Scientist: What surface does this minibinder cover on its target, a cupin type-2 domain-containing protein?

The target is MPGKYPDKIRTLPLFDGRFDAYRLAANGADVLFASYPAGTSIPPHTHETDNHGVIIRGELILSIDGGTKRYGVGDWYHVPAGVEHAADFEKDTDEIEFWFGAGG

The starting binder is SKSLSSLFKSPKEIAKAVKKILKKMEKKFGVRFADSVFKFLVKQAQKSPDFAKLLKKLYELLISDD

Predicted structure:
Amino acid sequence: MPGKYPDKIRTLPLFDGRFDAYRLAANGADVLFASYPAGTSIPPHTHETDNHGVIIRGELILSIDGGTKRYGVGDWYHVPAGVEHAADFEKDTDEIEFWFGAGG
Amino acid sequence: SKSLSSLFKSPKEIAKAVKKILKKMEKKFGVRFADSVFKFLVKQAQKSPDFAKLLKKLYELLISDD
Repeated sequence: MPGKYPDKIRTLPLFDGRFDAYRLAANGADVLFASYPAGTSIPPHTHETDNHGVIIRGELILSIDGGTKRYGVGDWYHVPAGVEHAADFEKDTDEIEFWFGAGG
Repeated sequence: SKSLSSLFKSPKEIAKAVKKILKKMEKKFGVRFADSVFKFLVKQAQKSPDFAKLLKKLYELLISDD
């Protein structure tokens, strides 16, 4: 089951994409309430949108710019548009993601 | 409770609104966010009315779950 999101967040439409998330959308911006099971490995990729996120449970292992960094609960990360990155999750992880696109 | 919409009229009012929304998020999610999260949300809400409305929707969802 997805993470420990409040009941009303769990009523939001599901995101149709690379990972499990509830989606709150607006023109030019999305907020995703994402869940990644332990053992999830997202291979290197890019996206044209600008991504920020904050960890609310677990840990993100972000590989970007030739380095790797771990983000724990309350930590903030940024993946700029067009930058190649990968993600690994050793634990069940929940994060609130903010996505900003060119013209939405 | 006061309408959150009245708090989106000026930069100071937007910062107050975002602080209120962020505190509710911290309580509902059981976490404490880094100060950079507040600064980010304020910046985005001040430059994008659509994002400000999205944050208001989020707040409304969170208080309705009380």

Colleague: It covers a largely hydrophobic face of strands, including target V54, I56, W76, F98 and F100, and an adjoining segment around P6 and I9. All structures and outcomes here are computed predictions, unconfirmed by experiment.

Scientist: The starting design is our current lead. What about L41S+L61K? L41 touches target F98, and L61 meets target K8, I9 and L12.

Colleague: Predicted affinity falls sharply, and no reliable binding pose emerges. Polar replacements probably suit these greasy contacts poorly, though neither change is isolated.

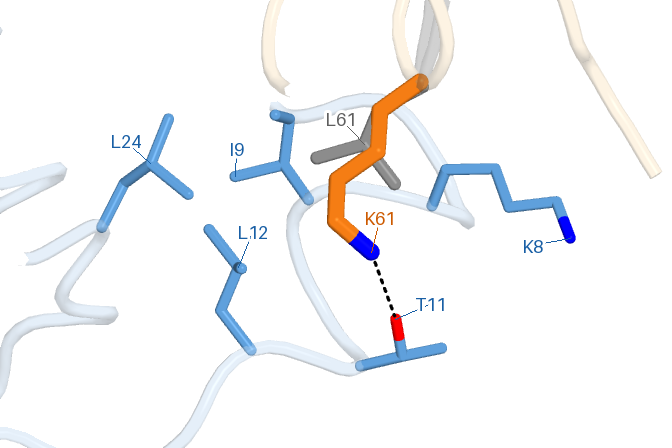
Binder L61K is shown with the old side chain gray, the new one orange, and target K8, I9 and L12 blue. Throughout, dashed lines are the polar contacts of just the one model drawn; a bond that most other predictions lack is treated as absent in the text.

Scientist: And D50H+S64W+D65Y? D50 hydrogen-bonds to target N27, S64 grazes target K8, and D65 bonds to the backbone of target D7 and K8.

Colleague: That is expected to reduce affinity. H50 bonds to target N27's backbone, but W64 finds no steady partner and Y65 only brushes target K8. Losing D65's hydrogen bonds may contribute.

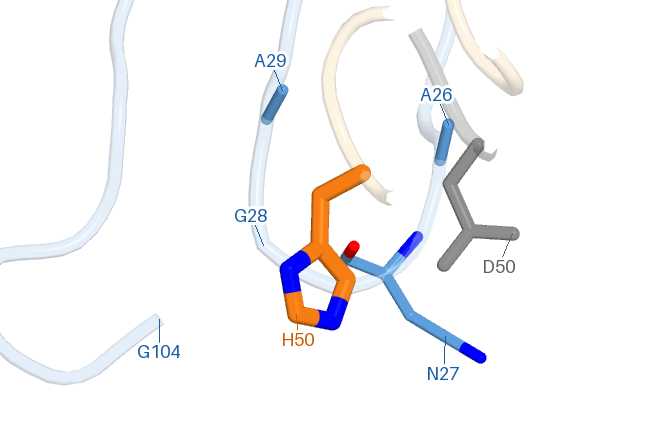
Binder D50H appears with target N27 and G28.

Scientist: What happens with M25L+Q44D+L54R? M25 skims target I96, Q44 rests on target F100, and L54 nestles among target L24, A25, A26, A29 and V31.

Colleague: It is predicted to be severely damaging. The binder cannot be placed confidently, plausibly because two charges land on nonpolar surface, where shedding water is costly.

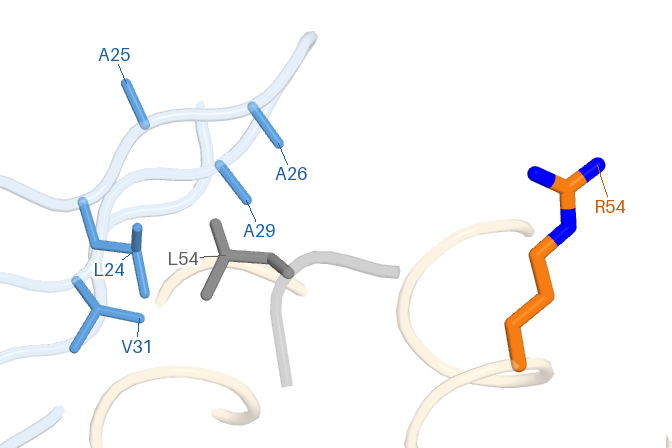
Binder L54R is overlaid on the lead's pose near target L24, A26 and V31.

Scientist: How about V31Y+F33L+S36L? Binder V31 touches target I56 and V73, binder F33 covers target V54 and I56, and S36 grazes target W76.

Colleague: This variant is predicted to bind far more weakly. Y31 has no lasting contact, L33 keeps only target I56, and L36 brushes target G74. Binder A34 loses its backbone bond to G74, suggesting the loop no longer fits.

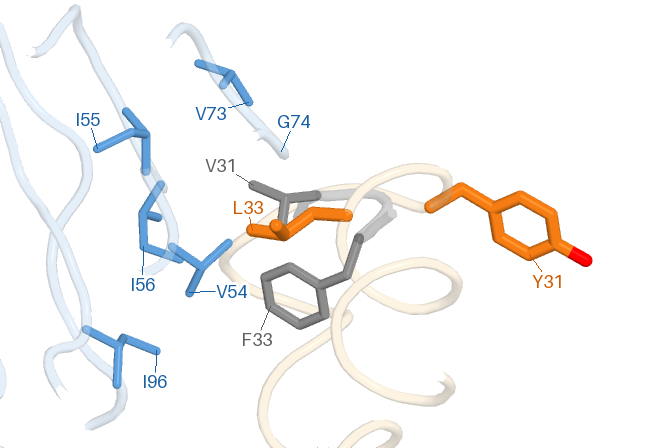
Binder F33L and V31Y appear with target V54, I56 and V73.

Scientist: What of Q44A+D50N+S64D? The old residues meet target F100, N27 and, faintly, K8, respectively.

Colleague: Predicted affinity falls. Those partners remain, but binder V37 loses target V54, F40 loses target F98, and D65 loses its bond to target K8. The cost may be indirect.

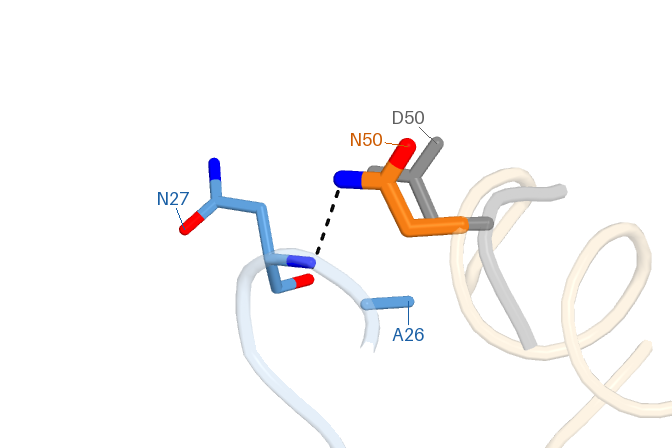
Binder D50N appears with target A26 and N27.

Scientist: And K28A+F33V+L62Y? K28 skims target P6, binder F33 lies on target V54 and I56, and L62 touches target I9.

Colleague: Together they are predicted to be deleterious. A28 and Y62 keep those contacts, while V33 moves to target W76 and the backbone bond to target G74 disappears again. The loop may need phenylalanine's bulk.

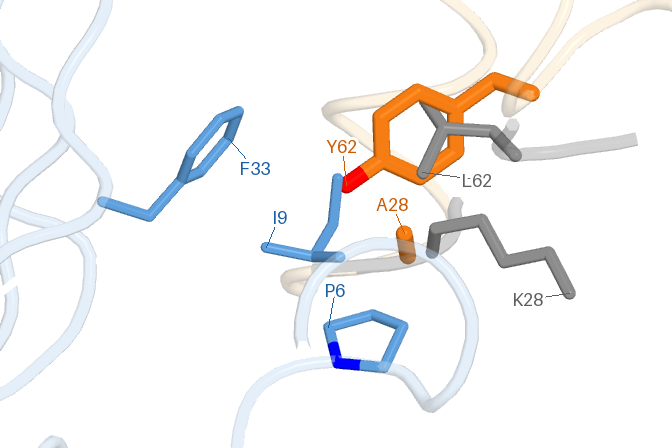
Binder L62Y and K28A appear with target P6 and I9.

Scientist: What does V31E+S36E+D65A do? Binder V31 sits against target I56 and V73, S36 grazes target W76, and D65 bonds to target D7 and K8.

Colleague: It is expected to reduce affinity greatly, leaving no dependable pose. A carboxylate facing hydrophobic side chains is one likely cause, and removing D65's bonds is another.

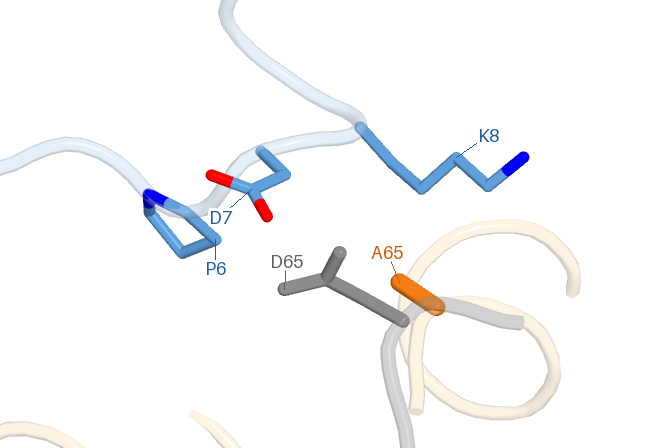
Binder D65A is overlaid on the lead's pose near target D7 and K8.

Scientist: How does D50N+L54V fare? D50 bonds to target N27, and L54 fills the patch around target L24 and A29.

Colleague: It is predicted to be neutral, so the lead stays. The pose shifts: N50 meets target A29 and F100, and binder V54 reaches target F98 and F100, while binder V31 leaves target I56 and V73. Gains and losses may cancel.

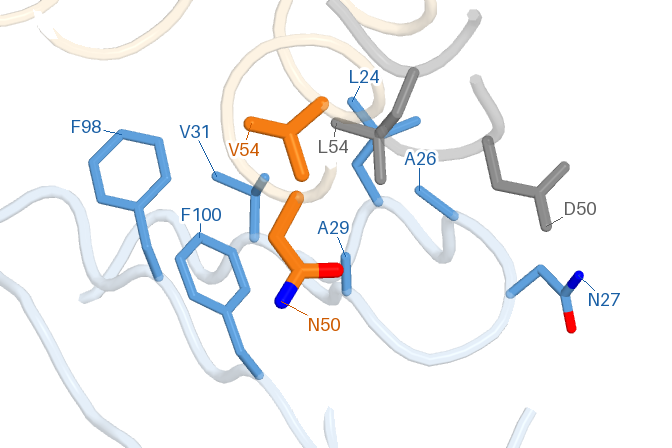
Binder L54V and D50N appear with target N27, A29, F98 and F100.

Scientist: And L41F+L58M? These leucines touch target F98 and F33, respectively.

Colleague: The pair is predicted to be tolerated, without gain, and is not kept. F41 adds target W76 and M58 adds target F98, but binder V37 and F40 lose some packing. Staying hydrophobic probably preserves the overall fit.

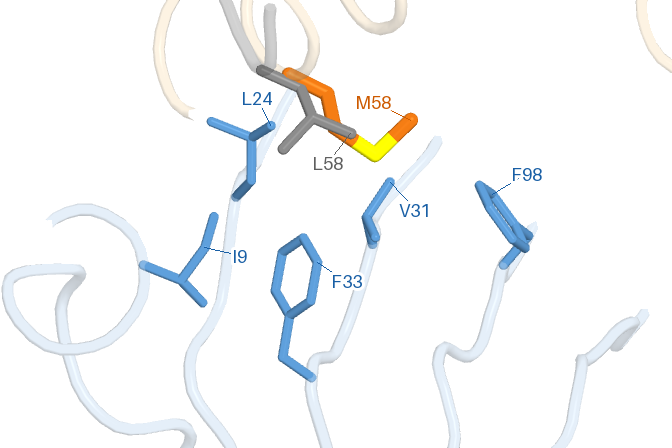
Binder L58M appears with target F33 and F98.

Scientist: What about A34Q+S36E+K53E? A34 shares a backbone hydrogen bond with target G74, S36 skims target W76, and K53 has no steady target partner.

Colleague: Predicted affinity rises, and this becomes the current lead. Q34 keeps that bond, lies against target D75 and adds a hydrogen bond to target W76's backbone. E36 rests on W76, while E53 stays unengaged. Glutamine's longer polar reach may secure this strand, though the credit cannot be separated.

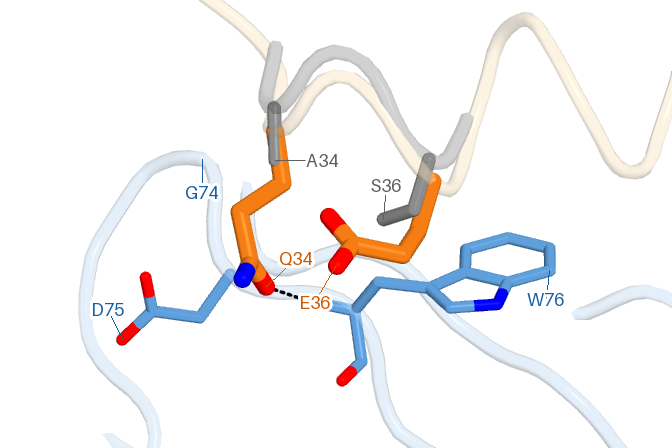
Binder A34Q and S36E appear with target G74, D75 and W76.

Scientist: From that lead, what does F40L+L54V+K57D do? F40 touches target H52, W76 and F100, L54 covers target L24, A25, A26 and V31, and K57 grazes target L24.

Colleague: It is predicted to bind much more weakly. L40 loses target W76, binder V54 loses target A25, D57 disengages, and Q34's bond to W76 disappears. Since L54V featured in a neutral round, losing the aromatic ring or reversing the charge may matter more.

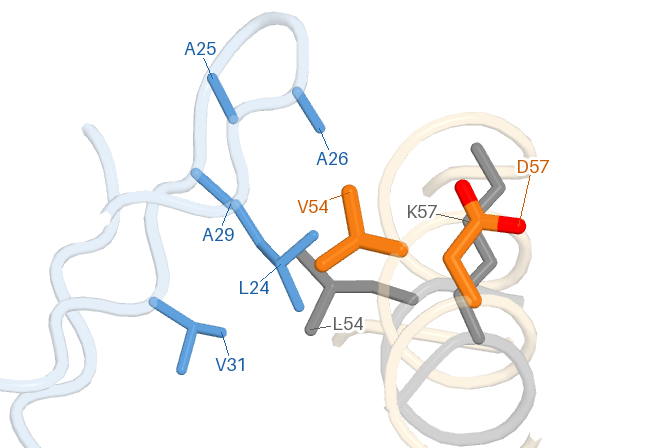
Binder L54V and K57D appear with target L24, A25 and A26.

Scientist: And K28L+L55M? K28 now rests on target P6, while L55 lacks a consistent target contact.

Colleague: This is expected to enhance affinity, and both changes join the current lead. L28 stays on target P6, and M55 brushes target F98. Binder M25, F29 and L41 gain target F33, I9 and W76, respectively. Leucine may suit proline's nonpolar ring better, or methionine may help the helices settle.

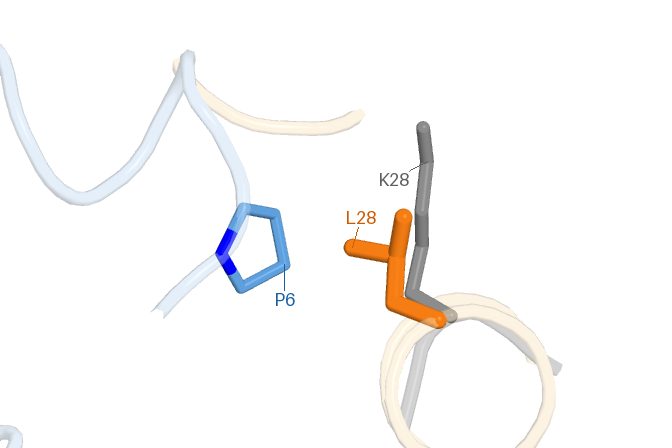
Binder K28L appears with target P6.

Scientist: How about D35S+V37T+I63N? Of these, only V37 steadily touches the target, at V54 and W76.

Colleague: The combination is predicted to be damaging. T37 loses target V54, S35 stays unengaged, and N63 skims target K8. Q34 trades its bond to target G74 for one to target D75. Added polarity may loosen packing, but no single change is isolated.

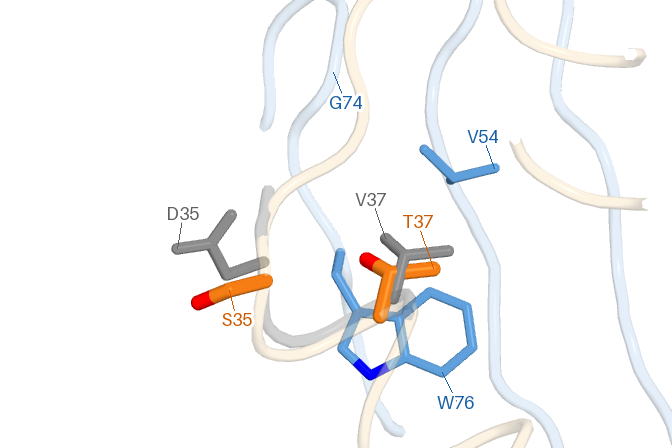
Binder V37T and D35S appear with target V54, G74 and W76.

Scientist: What of L41F+L58F? L41 now touches target W76 and F98, and L58 meets target L24 and F33.

Colleague: Predicted affinity falls. Both rings keep those partners, and F58 adds target V31 and F98, yet binder M25, Q44 and F51 lose packing. L41F was tolerated alongside flexible methionine, so two rigid rings may crowd their neighbours.

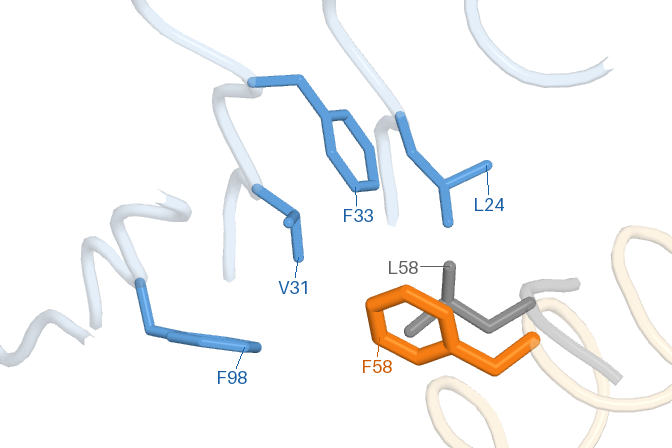
Binder L58F appears with target L24, V31, F33 and F98.

Scientist: And L58E+L62E? L58 lies on target L24 and F33, while L62 touches target I9 and bonds through its backbone to target K8.

Colleague: They are predicted to be strongly deleterious. E58 keeps its neighbours, E62 only grazes target I9, and binder M25 and F29 lose some packing. Burying charge against hydrophobic residues is probably costly even when contact persists.

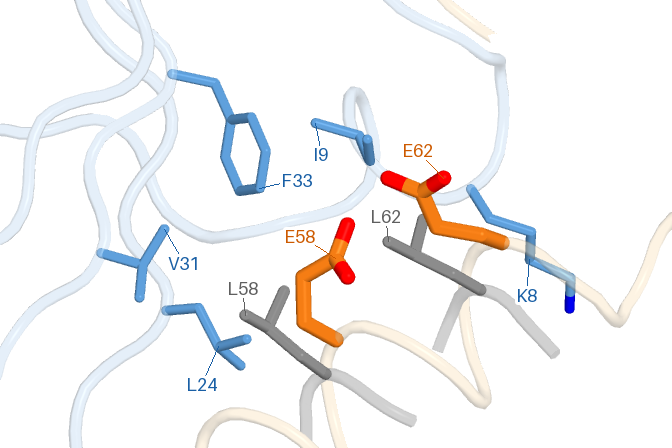
Binder L58E and L62E appear with target I9, L24 and F33.

Scientist: What happens with S3K+S10T+V37T? Neither serine steadily meets the target, and V37 touches target V54 and W76.

Colleague: Predicted affinity is about unchanged, so the lead stands. K3 and T10 remain unengaged, T37 again loses target V54, and Q34 swaps its bonds to target G74 and W76 for one to target D75. The earlier decline with V37T may therefore involve D35S or I63N, though the contacts don't explain it.

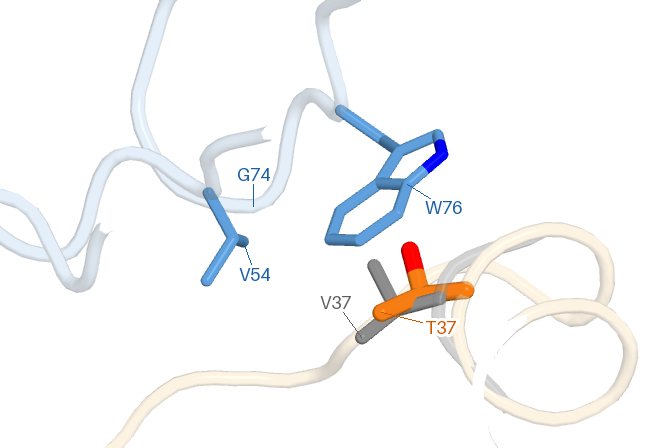
Binder V37T appears with target V54, G74 and W76.

Scientist: Which design comes out best overall?

Colleague: The one carrying K28L+A34Q+S36E+K53E+L55M, which has a confidently modelled interface and is predicted to bind far more tightly than the start.

Its sequence is SKSLSSLFKSPKEIAKAVKKILKKMEKLFGVRFQDEVFKFLVKQAQKSPDFAELMKKLYELLISDD

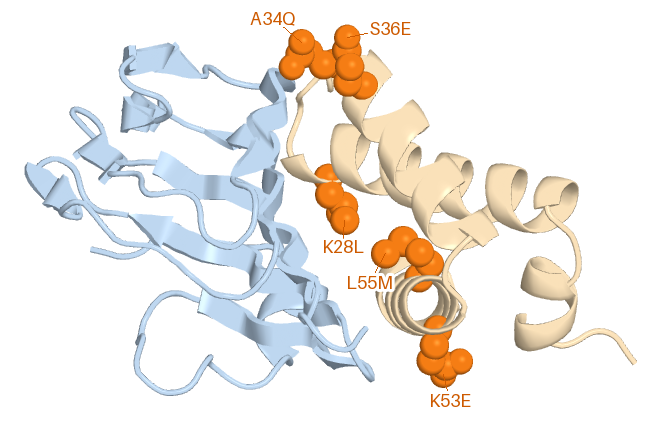
The final complex shows the target pale blue, the binder pale orange, and the changed side chains as orange spheres.

Scientist: So what does this target want from a binder?

Colleague: The predictions favor well-fitted hydrophobic side chains. Binder L28, F29, L61 and L62 cover the target segment from Y5 to L12, and binder V31 and F33 cover target V54, I56 and V73. Binder F40, L41 and F51 meet the aromatic patch of target W76, F98 and F100, while L54 and L58 provide medium-sized aliphatic groups around target L24. Along target G74 to W76, the predictions favor the set containing the longer polar residues Q34 and E36.

They disfavor designs with charge at binder positions 31, 54, 58, 61 or 62, smaller side chains at 33 or 40, or phenylalanines at both 41 and 58. Because the changes came in groups, each preference at a single position remains an inference.